How does a binder grip a surface where oily and charged side chains lie side by side? The site here, on an acyl carrier protein from Actinomycetes, is a mostly helical patch that mixes leucines, prolines and a tryptophan with arginines and acids. Covering the oily groups is favorable, but stripping water from a charge is costly unless a partner takes its place.

Target sequence: ATTPVPLPAQSTDDTGTPWRDALAGLPPAERRHRVMDLVRLRTATVLGHSDPAAIEPHRGFTALGFDSLASVRLRTALAETTGLTLPSSVVFDHPDPAALTDYLVTRLDGAHAPARP

Starting nanobody: QVQLVESGGGLVQAGGSLRLSCAASGSISNIGSIGWYRQAPGKERELVAAISLSLGRTYYADSVKGRFTISRDNAKNTVYLQMNSLKPEDTAVYYCAAFDILTGRAYWGQGTQVTVSS

Structure prediction before any mutation:
């Protein structure tokens, strides 16, 4: 017999991925390292590379060979992994892996910010 | 599917040095960082140092900055923790842990005892 238990409908914050949950309790610098690793691995994958070491943090996505399709693929992969809702323009607005990492860290930190007391 | 093997622990006098090694094997293509944690009896496990395998960027807890150095060798499958100016409060079991980039899953080694005598 099958016993799947569907998750209830989510109400708000685009949260709750296992990847995101694993960041809880880490020091800020370690969280940034984890986000940078994710951005570089996903970027390498979109470009057909197997090794994120080829993705220099300050080299622009255009210089890495991104076109509009690659940008959509990267945004989609990052949104899926992080649970964030990302603007369609996110790769354009944050044009290298380091800038994109800083943006994602800000978004992830903001999503963990406590409600006003 | 990731195996971590620590070595290099032991007994050392205060002010001395030890070098811990963490050898990683198995399906390591998605491992983004390796970190060293320690746990003293009756204390919580704490992150001591970590290194990003793709960038080489490092993290150190405040209690060890300036005394400990994390590094990796040219083969990229072994991470070291050089521990200098050791103090009795550094006494703990030291664990190496590896973290999957995509899932955040942690893989743990067996631990190696470091004991610093006064």
């Amino acid at each position: 017999a099958t016993t799947p238990v569907p998750l209830p409908a989510q109400s708000t914050d685009d949260t709750g991925t296992p990847w995101r949950d694993a960041l809880a309790g880490l020091p800020p610098a370690e969280r940034r390292h984890r986000v940078m690793d994710l951005v570089r691995l996903r970027t390498a994958t979109v470009l057909g590379h197997s090794d994120p070491a080829a993705i220099e943090p300050h080299r622009g996505f255009t210089a890495l060979g991104f076109d509009s399709l690659a940008s959509v693929r990267l945004r989609t992969a990052l949104a899926e992994t992080t649970g964030l809702t990302l603007p369609s323009s996110v790769v354009f607005d944050h044009p290298d892996p380091a800038a994109l990492t800083d943006y994602l860290v800000t978004r992830l930190d903001g999503a963990h910010a406590p409600a006003r007391p | 599917q990731v195996q971590l093997v620590e070595s290099g622990g032991g007994l050392v006098q205060a002010g001395g040095s030890l070098r811990l090694s963490c050898a990683a094997s198995g399906s390591i293509s998605n491992i983004g960082s390796i970190g060293w944690y320690r746990q003293a009896p009756g204390k919580e496990r704490e992150l001591v140092a970590a290194i990003s395998l793709s960038l080489g960027r490092t993290y150190y807890a405040d209690s060890v900055k300036g005394r400990f150095t994390i590094s990796r060798d040219n083969a990229k499958n072994t991470v070291y923790l050089q521990m200098n100016s050791l103090k009795p409060e550094d006494t703990a079991v030291y664990y190496c842990a590896a973290f999957d980039i995509l899932t955040g899953r942690a893989y743990w080694g067996q631990g190696t005892q470091v004991t610093v005598s006064s």

Numbering is sequential along each chain, with no antibody scheme applied. All structures and changes in binding come from computer prediction, and none has been measured. Every substitution is in the binder and is made on the current lead, the best design so far, which at first is the starting nanobody.

The first variant changes Arg57 in CDR2, which grazes target His33, and two CDR3 residues. Phe99 rests on target Arg34, while Ile101 lies against target Asp37, Leu38 and Leu41 and hydrogen-bonds through its backbone to target Trp19. Is binding worse or better with Arg57Asn, Phe99Tyr and Ile101Leu?

Prediction: Much worse. No reliable pose emerges, and the blame cannot be assigned to any one substitution.

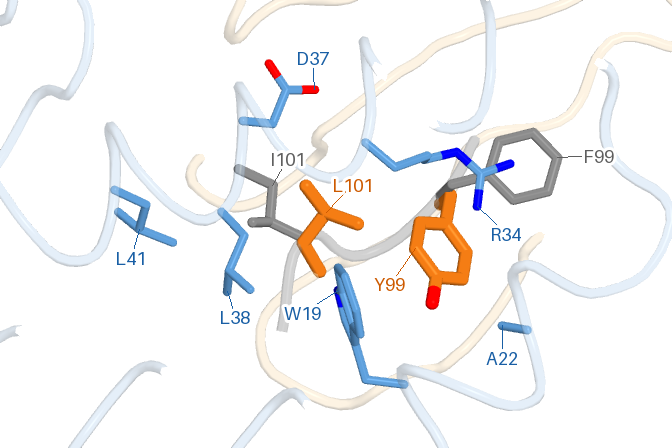
Ile101Leu and Phe99Tyr are overlaid on the earlier pose near target Trp19, Arg34 and Leu38, with old side chains gray, new ones orange and target residues blue. Here and below, any dashes link polar atoms that lie close in one sampled model; the description keeps to bonds found in a majority of the models.

Ser33 in CDR1 lightly touches target Glu30, Arg34 and Asp37, Ser52 in CDR2 brushes that same aspartate, and Phe99 lies on the arginine. Do Ser33Thr, Ser52Ala and Phe99Leu make a better, worse or equivalent binder?

Prediction: A far worse binder, with no dependable placement on the target. Losing a hydroxyl or an aromatic ring could matter, but the effects are entangled.

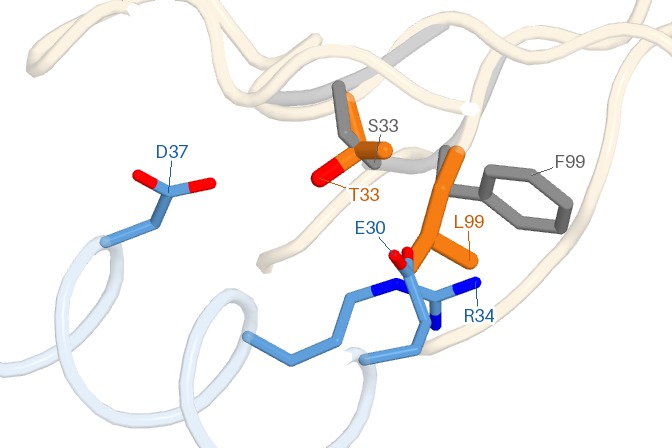
Phe99Leu and Ser33Thr are overlaid on the earlier pose beside target Glu30, Arg34 and Asp37.

Asn30 in CDR1 just reaches target Leu41. Does Asn30Ser weaken or strengthen the association?

Prediction: It does neither. The serine makes no lasting contact, suggesting that the asparagine contributes little. The lead keeps Asn30.

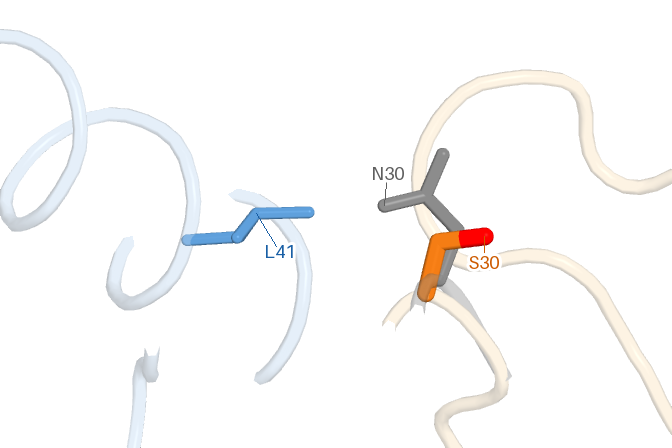
Asn30Ser is shown with target Leu41.

Thr103 in CDR3 skims target Pro18, Trp19 and Ala22. Is the Thr103Trp variant worse at binding than the current lead?

Prediction: Yes, far worse. The complex has no trustworthy pose. The bulky indole may disturb the loop, though such light original contacts offer little explanation.

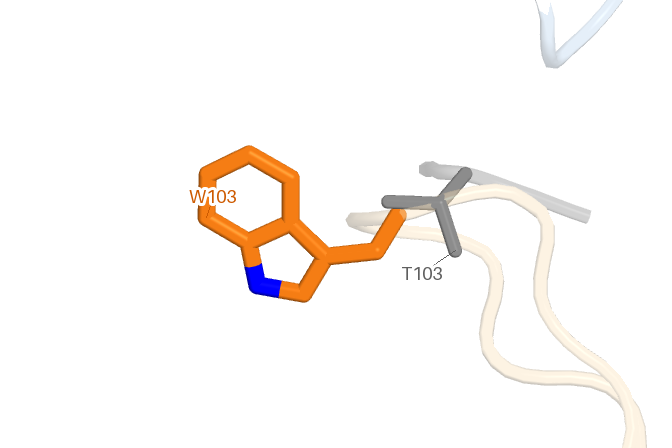
Thr103Trp is overlaid on the earlier pose, with no target residue near enough to draw.

Leu102 in CDR3 sits against target Leu41 and Arg42. Ala50 in CDR2 grazes target Glu30, as Ser33 does. Would ordering Ser33Asn, Ala50Tyr and Leu102Tyr together give you a better binder?

Prediction: No, a much worse one, without a settled pose. All three side chains grow, so crowding is plausible, but its location is unknown.

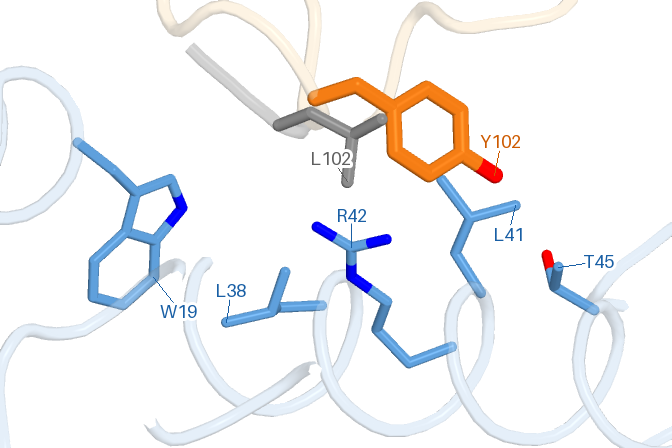
Leu102Tyr is overlaid on the earlier pose near target Leu38, Leu41 and Arg42.

Return to Ser52, at the edge of target Asp37. Is binding worse or better with Ser52Asn alone?

Prediction: Far worse, and the binder's position becomes uncertain. Asparagine can also donate hydrogen bonds, but its longer reach may not suit this spot.

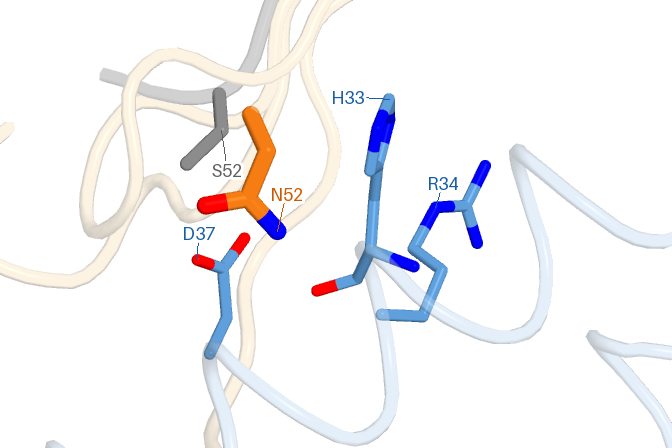
Ser52Asn is overlaid on the earlier pose beside target His33, Arg34 and Asp37.

Ser52Gly removes the side chain next to target Asp37 altogether. Is the result a better, worse or equivalent binder?

Prediction: A much worse binder, again lacking a credible pose. Since both larger and smaller residues lose, the position probably needs a small hydroxyl, either to face the carboxylate or to support CDR2.

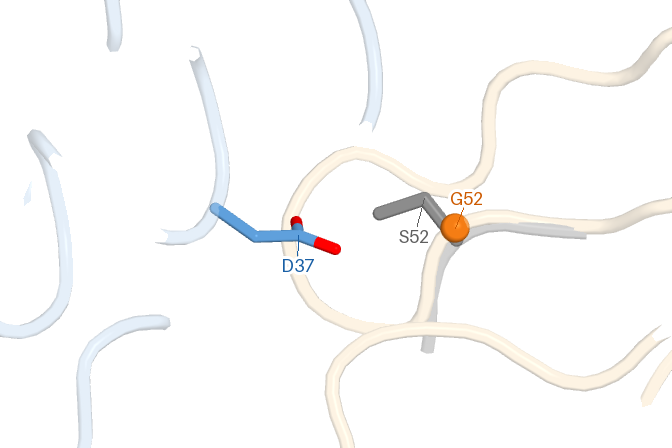
Ser52Gly is overlaid on the earlier pose beside target Asp37.

Thr103Val keeps the shape of the residue that skims target Pro18, Trp19 and Ala22, but trades its hydroxyl for a methyl. Does it weaken or strengthen the association?

Prediction: It weakens it greatly, leaving no reliable pose. Size alone therefore seems unable to explain this position, and the hydroxyl may matter.

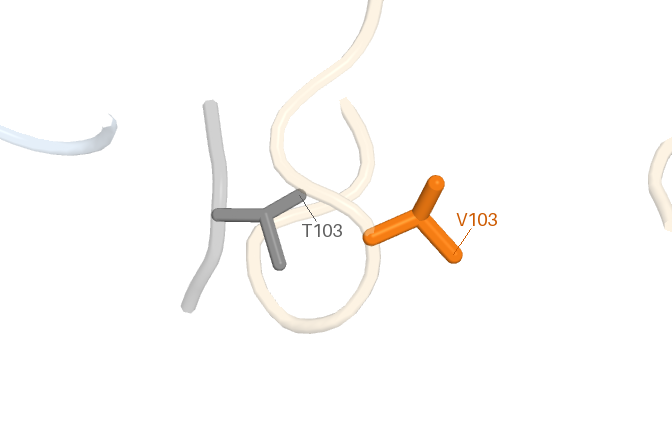
Thr103Val is overlaid on the earlier pose, with no target residue within drawing range.

Thr103Asn puts a polar amide at the same lightly touching position. Is this variant worse at binding than the current lead?

Prediction: Yes, worse, though less severely than with tryptophan or valine. The pose is still uncertain. Polarity may recover part of threonine's role, perhaps in shaping the loop.

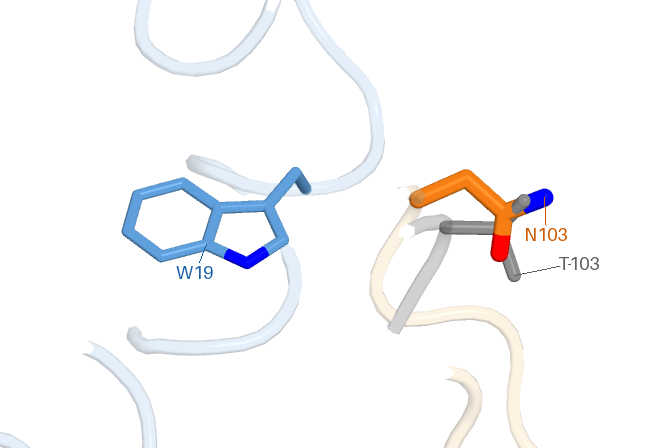
Asn103 from the Thr103Asn substitution is shown with target Trp19.

Gly32 in CDR1 brushes target Asp37, Ser54 in CDR2 hydrogen-bonds to target Asp37 and Arg40, and Leu102 leans on target Leu41 and Arg42. Would ordering Gly32Ser, Ser54Asp and Leu102Ile give you a better binder?

Prediction: No, a far worse one, with no convincing pose. The new aspartate might be repelled by target Asp37, but either other change could be responsible.

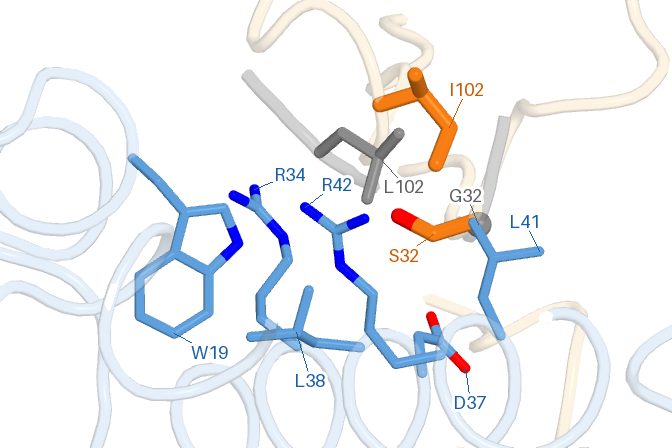
Leu102Ile and Gly32Ser are overlaid on the earlier pose near target Asp37, Leu41 and Arg42.

Ile101 covers target Asp37, Leu38 and Leu41, with its backbone bonded to target Trp19. Is binding worse or better with Ile101Thr?

Prediction: Much worse, and no stable placement is found. Threonine keeps the branching but is shorter and polar, so it probably covers the target's leucines poorly.

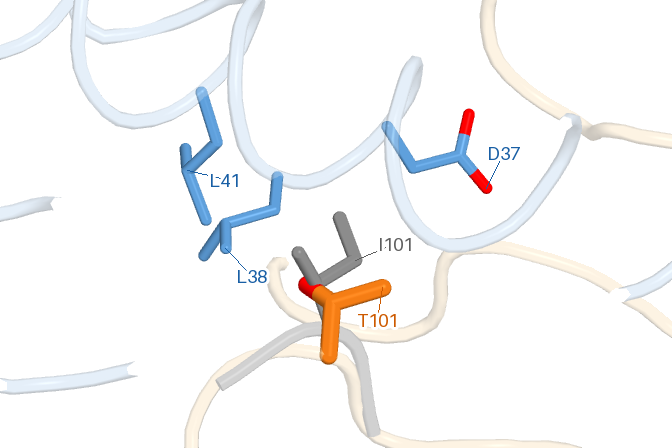
Ile101Thr is overlaid on the earlier pose against target Asp37, Leu38 and Leu41.

Ala50 and Arg57 make glancing contact with target Glu30 and His33 respectively, while Leu102 rests on target Leu41 and Arg42. Do Ala50Val, Arg57Tyr and Leu102Phe make a better, worse or equivalent binder?

Prediction: A worse binder. The pose is too uncertain to reveal which substitution hurts.

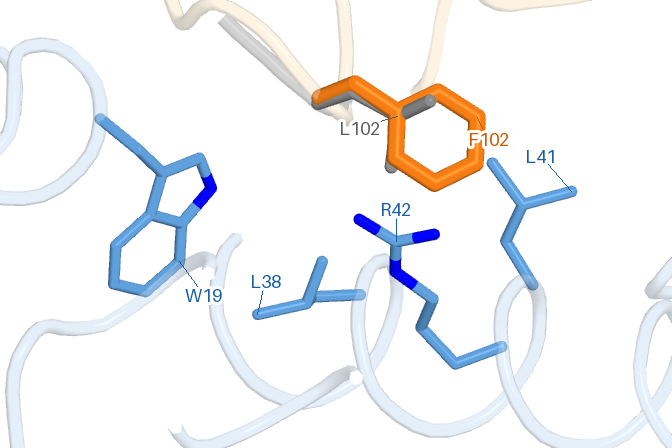
Leu102Phe is overlaid on the earlier pose near target Trp19, Leu41 and Arg42.

Next come Asn30, barely reaching target Leu41; Ser54, hydrogen-bonded to target Asp37 and Arg40; and Ile101, over the target's leucines. Does combining Asn30Ser, Ser54Phe and Ile101Leu weaken or strengthen the association?

Prediction: It strengthens it, and all three pass into the new lead. The binder shifts, and Phe54 lies against target Asp37, Leu41 and Pro52. Leu101 keeps the isoleucine's packing partners and backbone bond, while Ser30 has no persistent contact. Extra buried surface may outweigh the lost Ser54 hydrogen bonds. Asn30Ser was neutral alone, which points toward the other two without separating them.

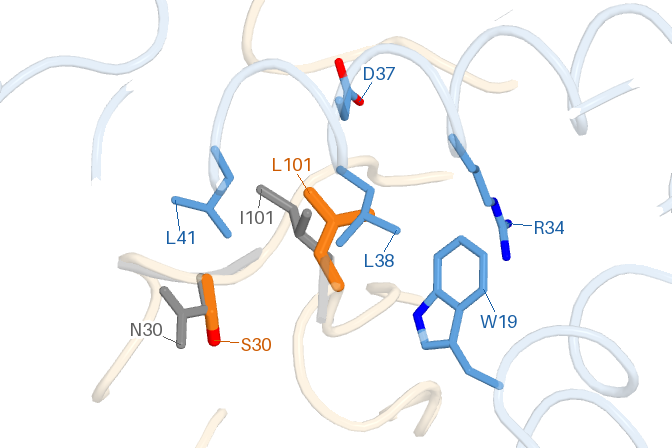
Ile101Leu and Asn30Ser are shown near target Trp19, Leu38 and Leu41, with the old binder laid onto the new pose.

Leu55 in CDR2 lies against target Arg40. Is the Leu55Glu variant worse at binding than the current lead?

Prediction: No, it is better, and Glu55 is carried forward. It forms a salt bridge with target Arg40, likely a better match for that charge than a hydrocarbon. The pose moves too: binder Arg105 settles on target Pro18, and binder Ser52 gives up a hydrogen bond it made to target Asp37 in the previous lead.

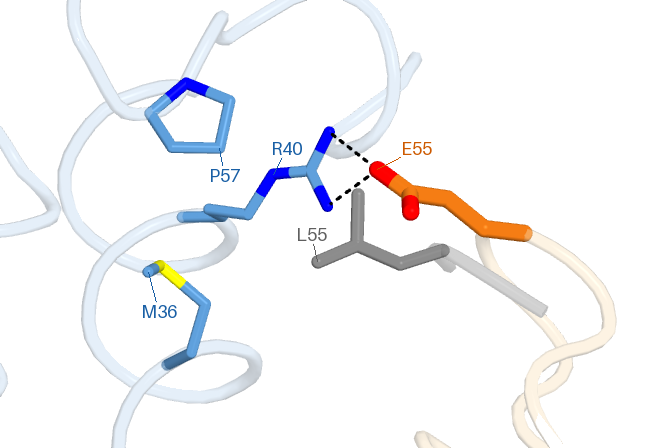
Leu55Glu is shown with target Met36, Arg40 and Pro57.

Gly104 in CDR3 passes lightly over target Pro18, Trp19 and Ala22. Would ordering Gly104Tyr give you a better binder?

Prediction: No, a far worse one. Tyr104 does touch target Trp19, Leu38, Thr81 and Thr82, and bonds backbone to backbone with the tryptophan. In the shifted pose, binder Ser33 hydrogen-bonds to target Arg34, and binder Arg105 leaves target Pro18 to pack on and bond with target Gly16. But Leu101 loses its backbone bond to target Trp19. The new contacts apparently cannot repay displacing the loop.

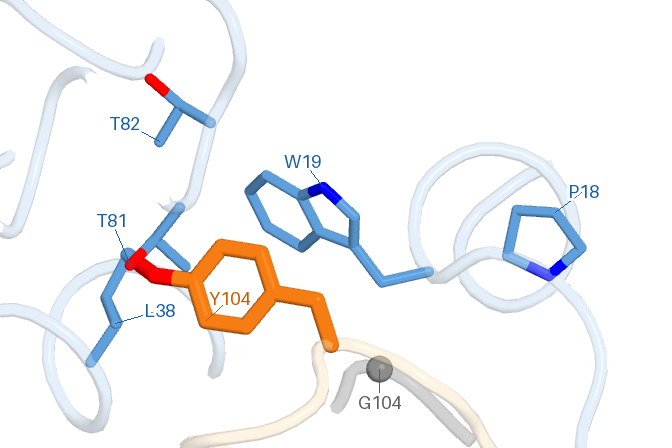
Gly104Tyr is shown among target Pro18, Trp19, Leu38, Thr81 and Thr82.

Ser33 now sits just within reach of target Glu30 and Arg34. Is binding worse or better with Ser33Asp?

Prediction: Better, and Asp33 joins the lead. It forms a salt bridge with target Arg34, which seems to outweigh the like charge of nearby target Asp37. The threonine and asparagine tried here earlier offered no charge, though both came with other substitutions.

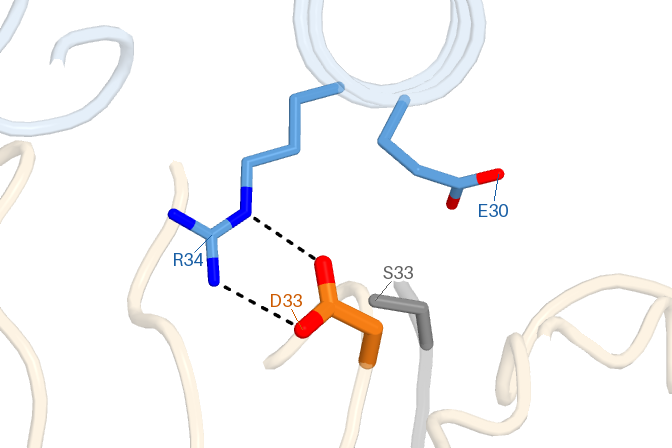
Ser33Asp is shown with target Glu30 and Arg34.

In the current lead, Arg57 both stacks against target His33 and hydrogen-bonds to it. Does Arg57Ser make a better, worse or equivalent binder?

Prediction: A much worse binder, with no dependable pose. Serine is probably too short to replace either interaction. The earlier losing variants with asparagine or tyrosine here are consistent with a need for arginine.

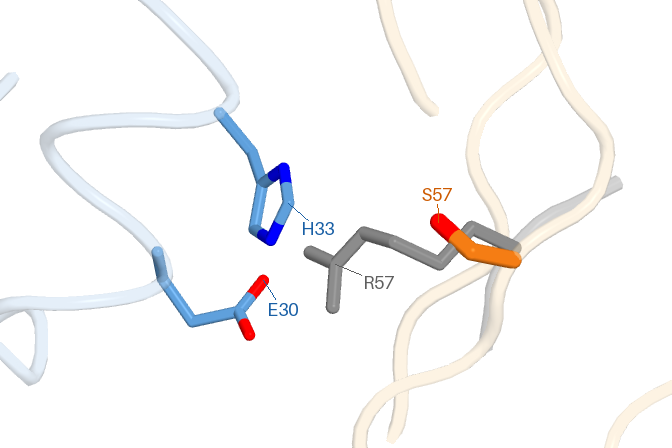
Arg57Ser is overlaid on the earlier pose near target Glu30 and His33.

Leu102 still rests on target Leu41 and Arg42. Does Leu102Trp weaken or strengthen the association?

Prediction: It weakens it sharply. Trp102 lies on target Arg42 and Thr45 and makes a backbone hydrogen bond to the arginine, but leaves target Leu41. As the binder shifts, its framework Tyr37 meets target Leu26, and its Asp33 presses on target Arg34 while nearing the like-charged target Glu30. Leu101 again loses its bond to target Trp19. The large ring seems to push CDR3 out of its seat.

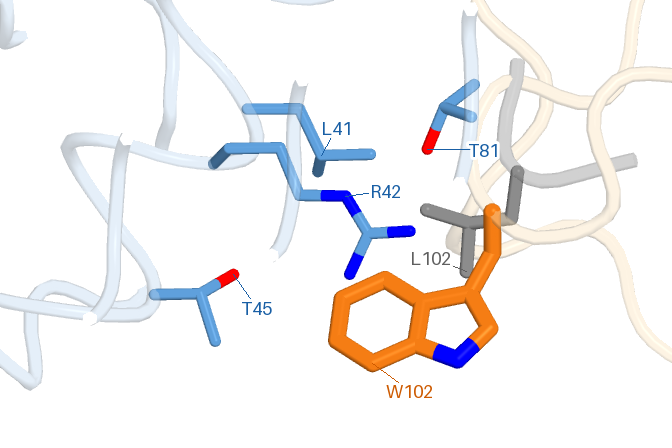
Leu102Trp is shown with target Leu41, Arg42, Thr45 and Thr81.

Phe54 covers target Asp37 and Pro52, Leu102 contacts target Leu41 and Arg42, and Gly104 skims the region around target Trp19. Is the variant with Phe54Leu, Leu102Asn and Gly104Asp worse at binding than the current lead?

Prediction: Yes, far worse, and no reliable pose remains. Reduced hydrophobic cover or a side chain in place of glycine could each contribute.

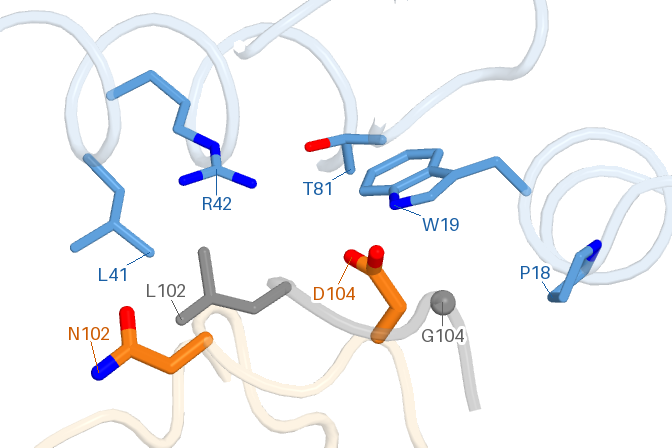
Gly104Asp and Leu102Asn are overlaid on the earlier pose near target Pro18, Trp19, Leu41 and Arg42.

The best design overall carries Asn30Ser, Ser33Asp, Ser54Phe, Leu55Glu and Ile101Leu. It is predicted to bind far better than the starting nanobody, through a confidently modelled interface.

Final nanobody: QVQLVESGGGLVQAGGSLRLSCAASGSISSIGDIGWYRQAPGKERELVAAISLFEGRTYYADSVKGRFTISRDNAKNTVYLQMNSLKPEDTAVYYCAAFDLLTGRAYWGQGTQVTVSS

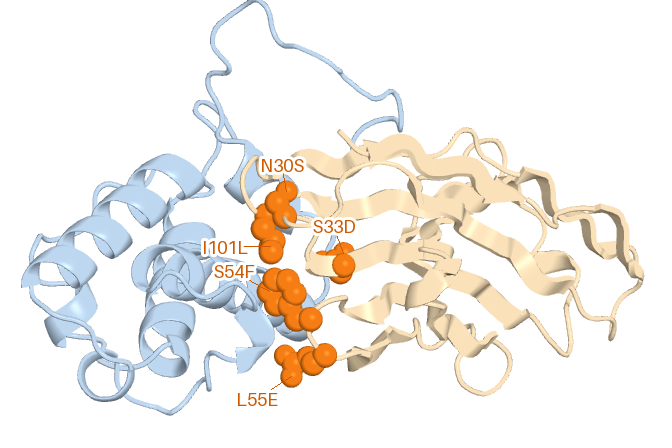
The final complex shows the target in pale blue and the binder in pale orange, with side chains that differ from the start as orange spheres.

So what does this target want? The predictions favor a hydrophobic CDR3 core, with binder Phe99 on target Trp19, Ala22 and Arg34, Leu101 over target Leu38 and Leu41, and Leu102 on target Leu41 and Arg42. The backbone bond from Leu101 to target Trp19 looks worth protecting, since both variants modelled without it fare badly.

Around that core, they favor acids at binder positions 33 and 55, paired with target Arg34 and Arg40, and arginine at 57 against target His33. The binder's Phe54 on target Pro52, Tyr59 on target Pro27 and Glu30, and Arg105 on target Pro18 complete the interface, although none is tested alone.

The predictions argue against a small polar residue at binder position 101, large rings at 102 through 104, and replacing binder Ser52 or Thr103. Those two residues barely touch the target at the start, yet every replacement tried lowers predicted binding, so a light contact does not mean that a position is free to change.